Substitutions in a nanobody designed against a bacterial diphosphokinase

The starting design is a 123-residue nanobody that sits on a helix and the neighboring loop of its target, 2-amino-4-hydroxy-6-hydroxymethyldihydropteridine diphosphokinase from Gammaproteobacteria. All structures and changes in binding described here are computational predictions, not observations. Numbering runs sequentially along each chain.

Target: MSLIPVYLGLGSNVERERHLHAGLDALAAFLHDLRCSPVFESEPVGIKSGPFFNLVVSARTDLPLAELSLRLKHIEADNGRYAPERKGLPLDIDVLFYGDLVGDFDGLVLPRARGE

Starting nanobody: QVQLQESGGGLVQAGGSLRVSCAASGRTSSDYVMAWFRQAPGKEREFLAAMLRGGITMYGDSVRGRFTISRDYAKNSVDLQLDGLRPEDTAVYYCAATRSTILLTREEVYAYWGQGTQVTVSS

Predicted complex (target, then binder):
Amino acid sequence: MSLIPVYLGLGSNVERERHLHAGLDALAAFLHDLRCSPVFESEPVGIKSGPFFNLVVSARTDLPLAELSLRLKHIEADNGRYAPERKGLPLDIDVLFYGDLVGDFDGLVLPRARGE
Amino acid sequence: QVQLQESGGGLVQAGGSLRVSCAASGRTSSDYVMAWFRQAPGKEREFLAAMLRGGITMYGDSVRGRFTISRDYAKNSVDLQLDGLRPEDTAVYYCAATRSTILLTREEVYAYWGQGTQVTVSS
């Protein structure tokens, strides 16, 4: 079983430390060799909320892209991203890079810029 | 309560390597982030690396690729391997601990600090 290098972008603009911490904990449960960047801020685009805390994660995975993407959506949901009462974006996790894949994979265009 | 004790400092020639270790006592869980900082004379403390819960690592930009943080479960320590040492790496190396924060490059978020271990790199 070979492990595939991945890069993920994590962002949050509400309860930012709590949600980024929870995201990292959830990723560590199934990703290998997980490393993260220091936190950096960015301005929100297209939403009326405060600035984002962001970080980039590098890791290795034994999951196919489709299964990885599903796991990431579950982590976002667990952090309230899709709750009707949410304020801002509690946790957003983007796949930035998956091995050497290039192109469109069921609407996911790879590689991609962080935060899109 | 956590008490931190650094060890492994010393004098080394440029290009050499050292391993510094941080032993934690009183710790009963992996909730704490353990980090390494250094402080050269006349400078502010500089973040080097952190070991987060679940084995997640974070590195400062100036030392990425040269220093490696790891956990030694047998010694209950968090170690920093210092490779390719230069005279500019001469500093007191400090271990620190905190919990429940992600803003880990900021020294003010760390609740617990060791006494430091001197690393001196001769040319």

In the nanobody's CDR2, Arg53 lies against target His21 and forms a salt bridge with Asp25, while Ile56 rests on target Leu24, Ala28, Leu34 and Cys36. Thr57 pairs its backbone with that of target Cys36, and Met58 covers the target loop from Cys36 to Pro38. In CDR3, the Thr101 residue and the backbone of Ile102 hydrogen bond to target Glu17. Ile102 and Leu103 share a largely nonpolar patch around target Val39, and Thr105 leans on target Pro38.

The variant Ser100Pro + Ile102Leu is predicted to bind more tightly than the starting design. Leu102 keeps the backbone bond to target Glu17 and the contact with Val39, but trades packing against Glu17 and Leu55 for Leu20 and His21. Leucine branches farther from the backbone than isoleucine, which may suit this helix face. Pro100 only grazes target His21 but could stiffen CDR3, so either substitution may be responsible. This variant becomes the template, the best design so far, on which further substitutions are made and judged.

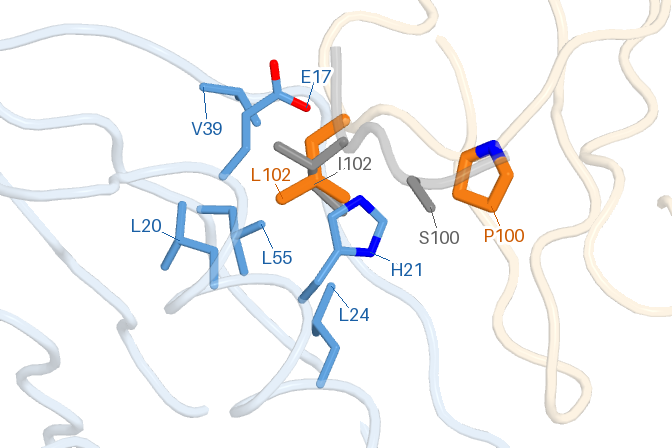
Ile102Leu and Ser100Pro near target Glu17, Leu20 and His21, with old side chains gray, new ones orange and target residues blue. Throughout, dashed lines are the polar contacts of just the one model drawn; the discussion ignores those that don't recur across predictions.

Gly55Phe + Leu103Phe scores far below the template. No reliable bound structure emerges. In the template, Gly55 just reaches target Leu34 and Leu103 fits against target Val39 and Phe53; a bulky ring may be hard to accommodate at either site.

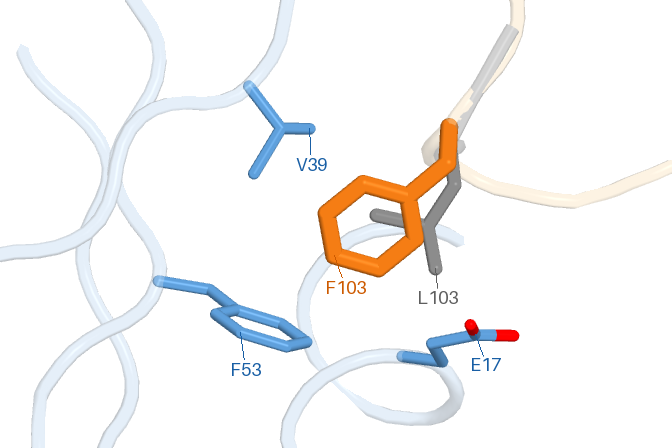
Leu103Phe beside target Glu17, Val39 and Phe53.

Tyr59His + Thr105Ser is predicted to be beneficial. Tyr59 lay against target Arg35, whereas His59 makes a backbone hydrogen bond with target Cys36. Ser105 stays on target Pro38, and framework residue Phe47 joins it, although Ile56 loses its packing on target Cys36 and Leu102 on Val39. The smaller side chains may let the nanobody settle closer to the target loop. Both enter the template, where Leu102 also touches target Leu24.

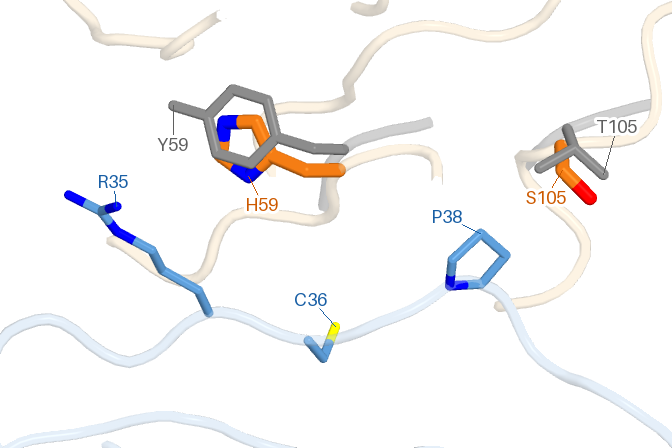
Tyr59His and Thr105Ser with target Arg35, Cys36 and Pro38.

With Thr101Ile + Leu102Trp, the nanobody is expected to be a much weaker binder. The model cannot place it with confidence. Isoleucine lacks the hydroxyl that threonine can offer target Glu17, and tryptophan may be too large for leucine's seat on the helix.

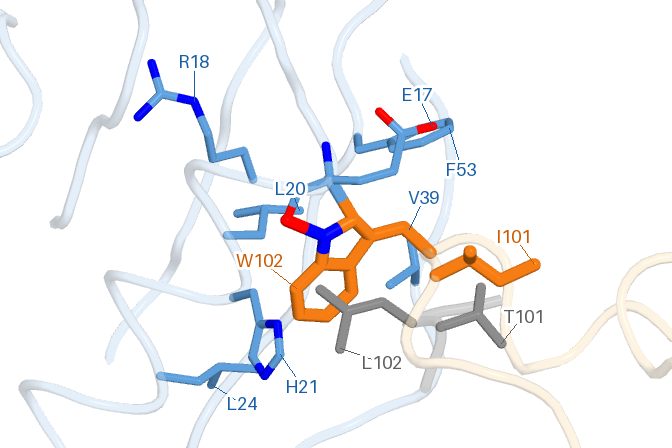
Leu102Trp and Thr101Ile near target Glu17, Leu20, His21 and Leu24.

Thr57Glu + His59Tyr + Leu102Ile + Ser105Thr scores below the template. Glu57 gains a salt bridge with target Arg35, but the other substitutions restore starting residues. Position 59 loses its backbone bond to target Cys36, position 102 loses its bond to Glu17 and shifts toward Val39 and Leu55, and Phe47 leaves Pro38. These losses may mask any benefit from the new charge pair.

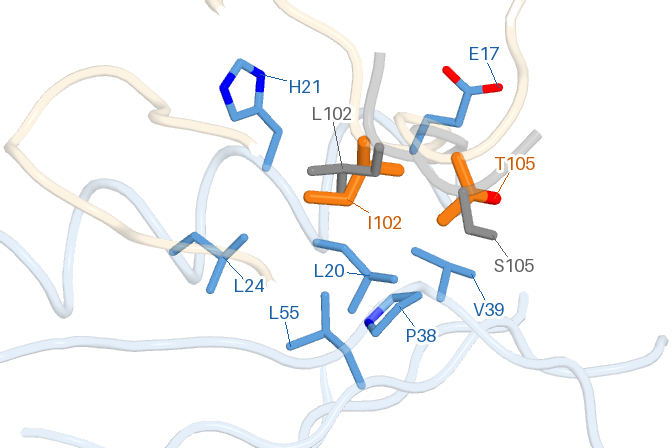
Leu102Ile and Ser105Thr among target Glu17, Leu24, Pro38, Val39 and Leu55.

Thr57Lys + Ser105Met is predicted to bind more weakly. Lys57 retains the backbone bonds to target Leu34 and Cys36 but brings a positive charge close to target Arg35. Met105 still touches target Pro38, while the His59 bond to Cys36 disappears. Repulsion, added bulk or both could account for the decline.

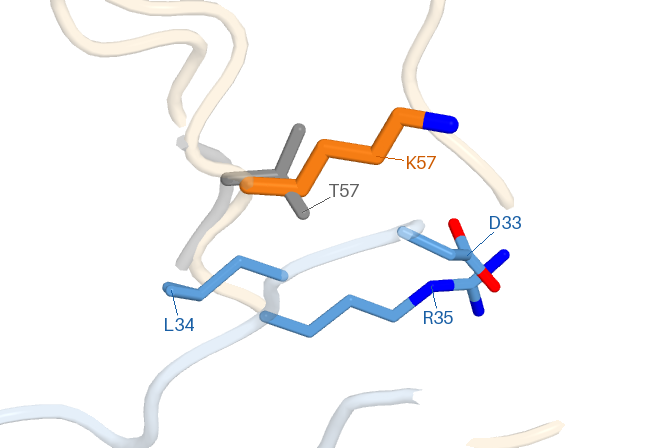
Thr57Lys beside target Asp33, Leu34 and Arg35.

The pair Leu102Phe + Ser105Ala is predicted to be strongly deleterious. It yields no dependable complex to inspect. A rigid ring may fit poorly where leucine meets target Leu20, His21 and Leu24, though the loss of the serine hydroxyl near target Pro38 could also matter.

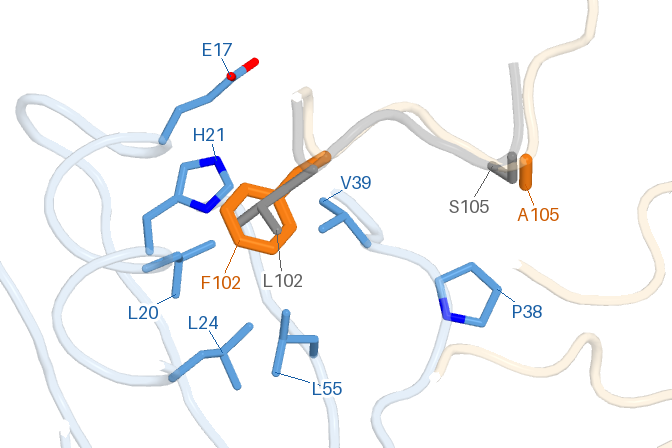
Leu102Phe and Ser105Ala with target Leu20, His21, Leu24 and Pro38.

Thr57Ser + Thr101Asp + Leu102Arg + Ser105Ile scores far below the template. Its binding position is unresolved. Aspartate would put a negative charge beside target Glu17, and arginine a positive one against the target's leucines. Both are plausible liabilities, but their effects cannot be separated from the others.

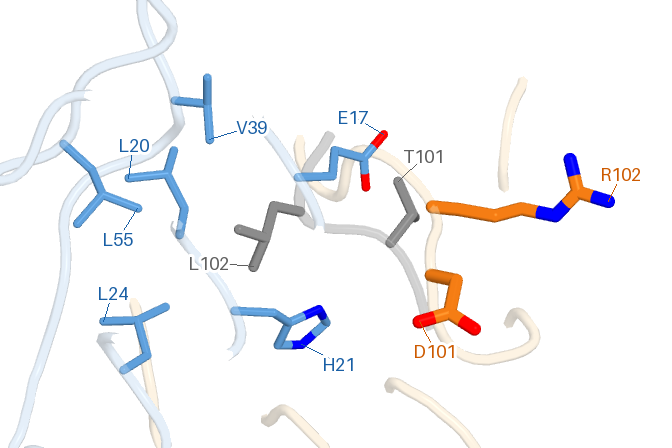
Leu102Arg and Thr101Asp overlaid on the template's pose, near target Glu17, Leu20 and Leu24.

For Ile56Val + Leu102Ala, the prediction is much weaker binding. Val56 touches target Leu34 and Cys36 but no longer reaches Leu24 or Ala28. Ala102 gives up the helix contacts and the Glu17 bond, touching target Phe53 instead. Thr101 gains a backbone bond to target His21, but His59 loses its bond to Cys36. Shortening both side chains probably leaves the hydrophobic center of the interface underfilled.

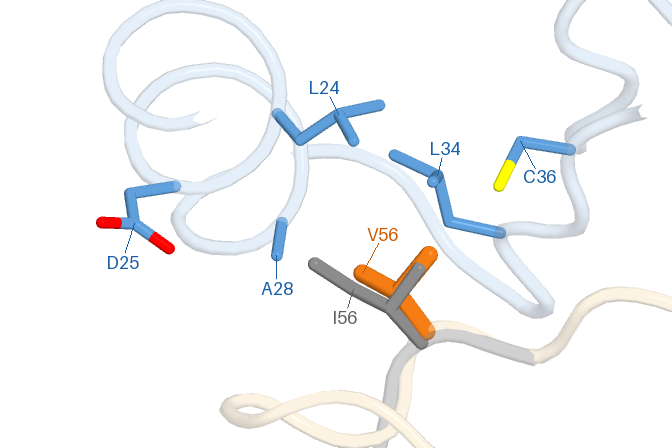
Ile56Val with target Leu24, Ala28, Leu34 and Cys36.

Thr101Val + Ser105Ile is expected to be a far weaker binder. Valine resembles threonine in shape but has no hydroxyl, and the hydrogen bond to target Glu17 is lost. Ile105 remains on target Pro38, yet Phe47 leaves that proline, His59 loses its bond to Cys36, and Leu102 moves from Leu24 toward Glu17 and Val39. As with Met105, a larger residue here may push the nanobody off the loop.

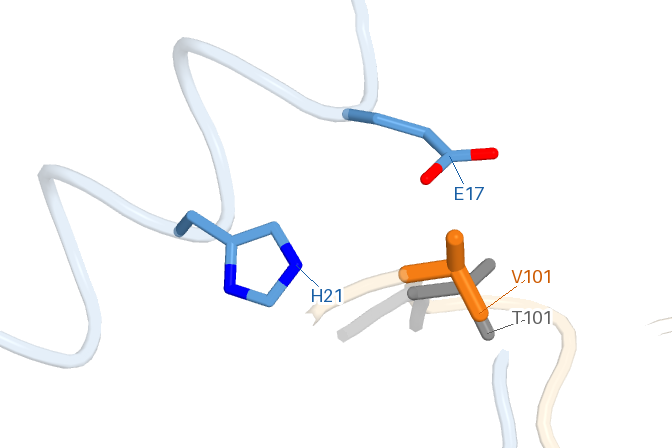
Thr101Val beside target Glu17 and His21.

Gly54Val + Leu102Glu + Leu103Phe + Ser105Met is predicted to be highly deleterious. The model finds no convincing arrangement. Glutamate would sit on a nonpolar patch close to the like charge of target Glu17, and the larger residues may add crowding.

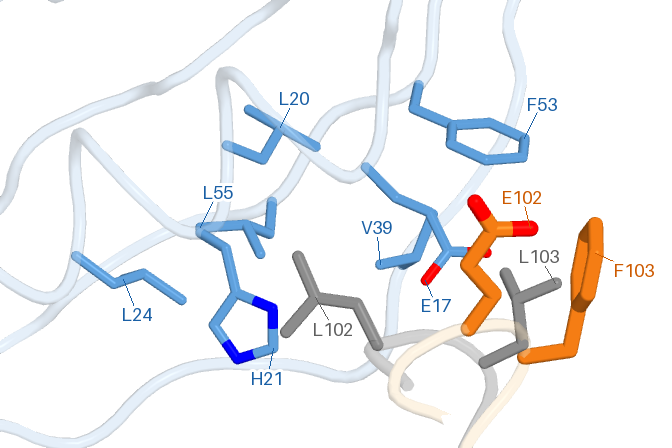
Leu102Glu and Leu103Phe superimposed on the template's pose, near target Glu17, Val39 and Phe53.

His59Tyr + Thr101Ser + Leu102Ile + Leu103Gly also scores well below the template. No trustworthy pose is obtained. Besides reversing earlier substitutions, it removes the side chain that covers target Val39 and Phe53, which plausibly deprives CDR3 of an anchor.

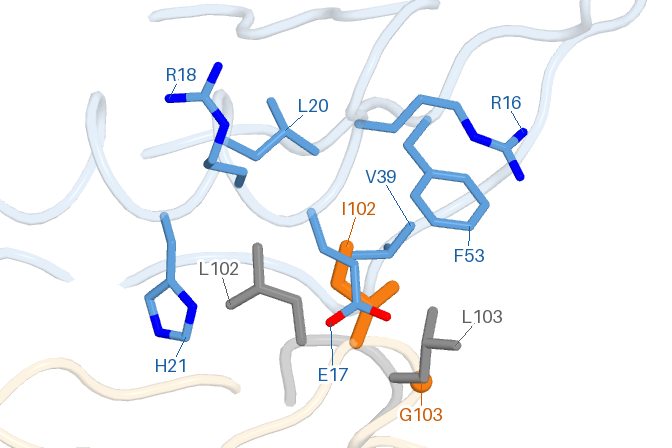
Leu102Ile and Leu103Gly placed on the template's pose, with target Glu17, Val39 and Phe53.

Arg53Tyr + Met58Leu is predicted to bind far more weakly. Its placement on the target is uncertain. Tyrosine cannot reproduce the salt bridge to target Asp25, and branched leucine may follow the target loop less well than flexible methionine.

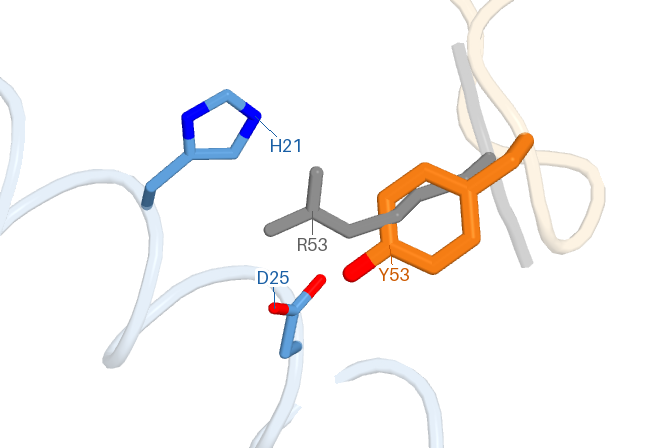
Arg53Tyr laid over the template's pose, beside target His21 and Asp25.

Arg53His + Thr101Gln is expected to be a weaker binder. His53 stays against target His21, but a hydrogen bond replaces the salt bridge to Asp25. Gln101 merely brushes target Glu17, where threonine made a hydrogen bond. Polarity alone seems insufficient, with charge and length probably mattering too.

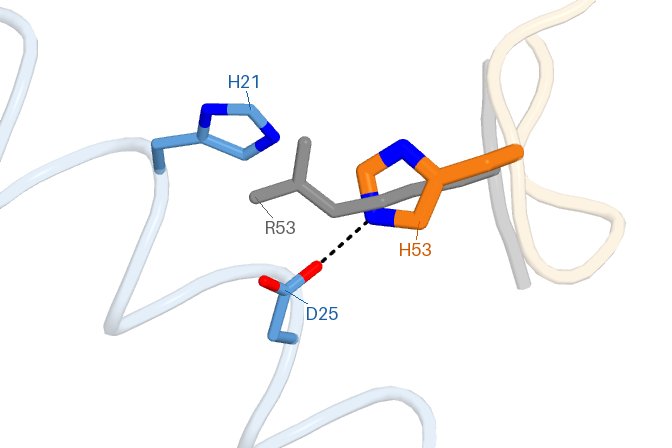
Arg53His beside target His21 and Asp25.

The combination Ile56Gln + Thr101Tyr scores far below the template. It has no well-defined bound position. Glutamine brings a polar amide to target Leu24, Ala28 and Leu34, and tyrosine is probably too long to meet target Glu17 as threonine does.

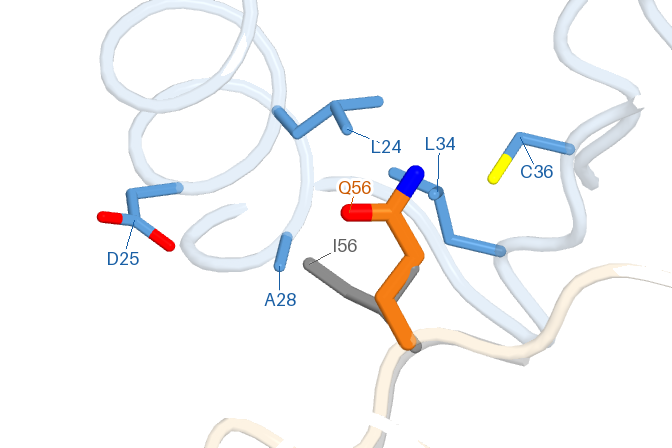
Ile56Gln overlaid on the template's pose, among target Leu24, Ala28 and Leu34.

Tyr32Asp + Val33Ala + Gly54His + Gly55Asn is predicted to bind more tightly. Gly54 hardly reached target Ala28, whereas His54 rests against target Asp25, whose charge may suit a polar ring. Asn55, like glycine, only skims target Leu34. CDR1 positions 32 and 33 make no persistent target contact before or after, so contacts cannot explain any part they play. All of these substitutions are retained.

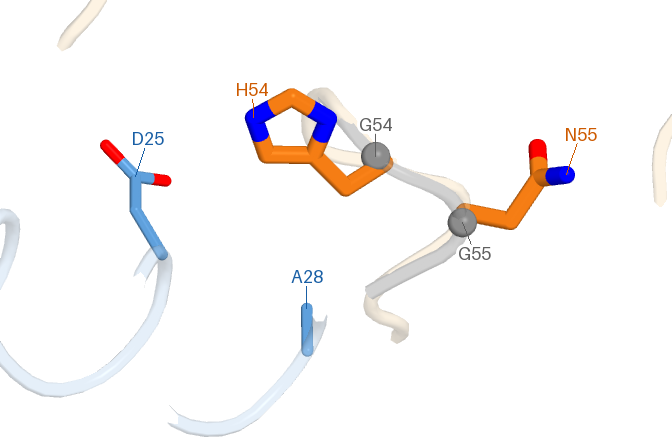
Gly54His and Gly55Asn near target Asp25 and Ala28.

This variant is the best overall, and it scores far above the starting design with a confidently modelled interface. It carries Tyr32Asp + Val33Ala + Gly54His + Gly55Asn + Tyr59His + Ser100Pro + Ile102Leu + Thr105Ser.

Final nanobody: QVQLQESGGGLVQAGGSLRVSCAASGRTSSDDAMAWFRQAPGKEREFLAAMLRHNITMHGDSVRGRFTISRDYAKNSVDLQLDGLRPEDTAVYYCAATRPTLLLSREEVYAYWGQGTQVTVSS

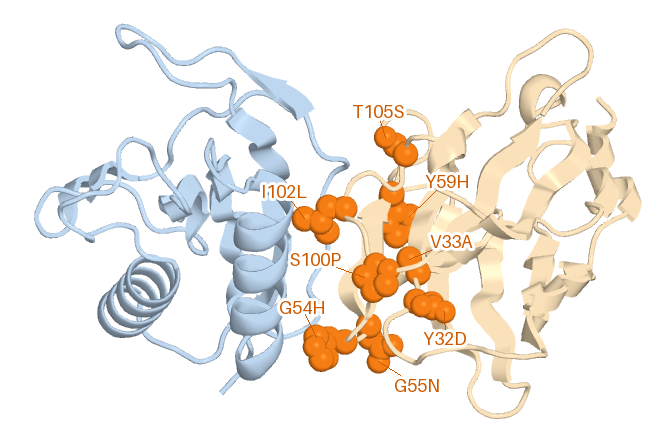
The final complex, with the target pale blue, the nanobody pale orange and side chains that differ from the start as orange spheres.

The predictions favor a binder that covers this target's nonpolar patches with aliphatic side chains and meets its acidic helix residues with well-placed polar ones. Leu102 suits target Leu20, His21 and Leu24, Ile56 suits Leu24, Ala28 and Leu34, and Leu103 suits Val39 and Phe53. Target Glu17 is served by Thr101 and the backbone at 102, and target Asp25 by positively charged Arg53 with His54 alongside. Along the target loop, the favored arrangement is backbone pairing at position 57 with Met58 lying over Cys36 to Pro38. His59 and a small Ser105 are favored together, although neither is a main contact in the final model.

Because every variant combines substitutions, the cautions for individual positions are inferences. The predictions argue against aromatic, charged or very small residues at 102, a ring or glycine at 103, and a shorter or polar residue at 56. They also disfavor replacing Arg53 or Thr101, adding bulk at 105, and placing a positive charge at 57 beside target Arg35.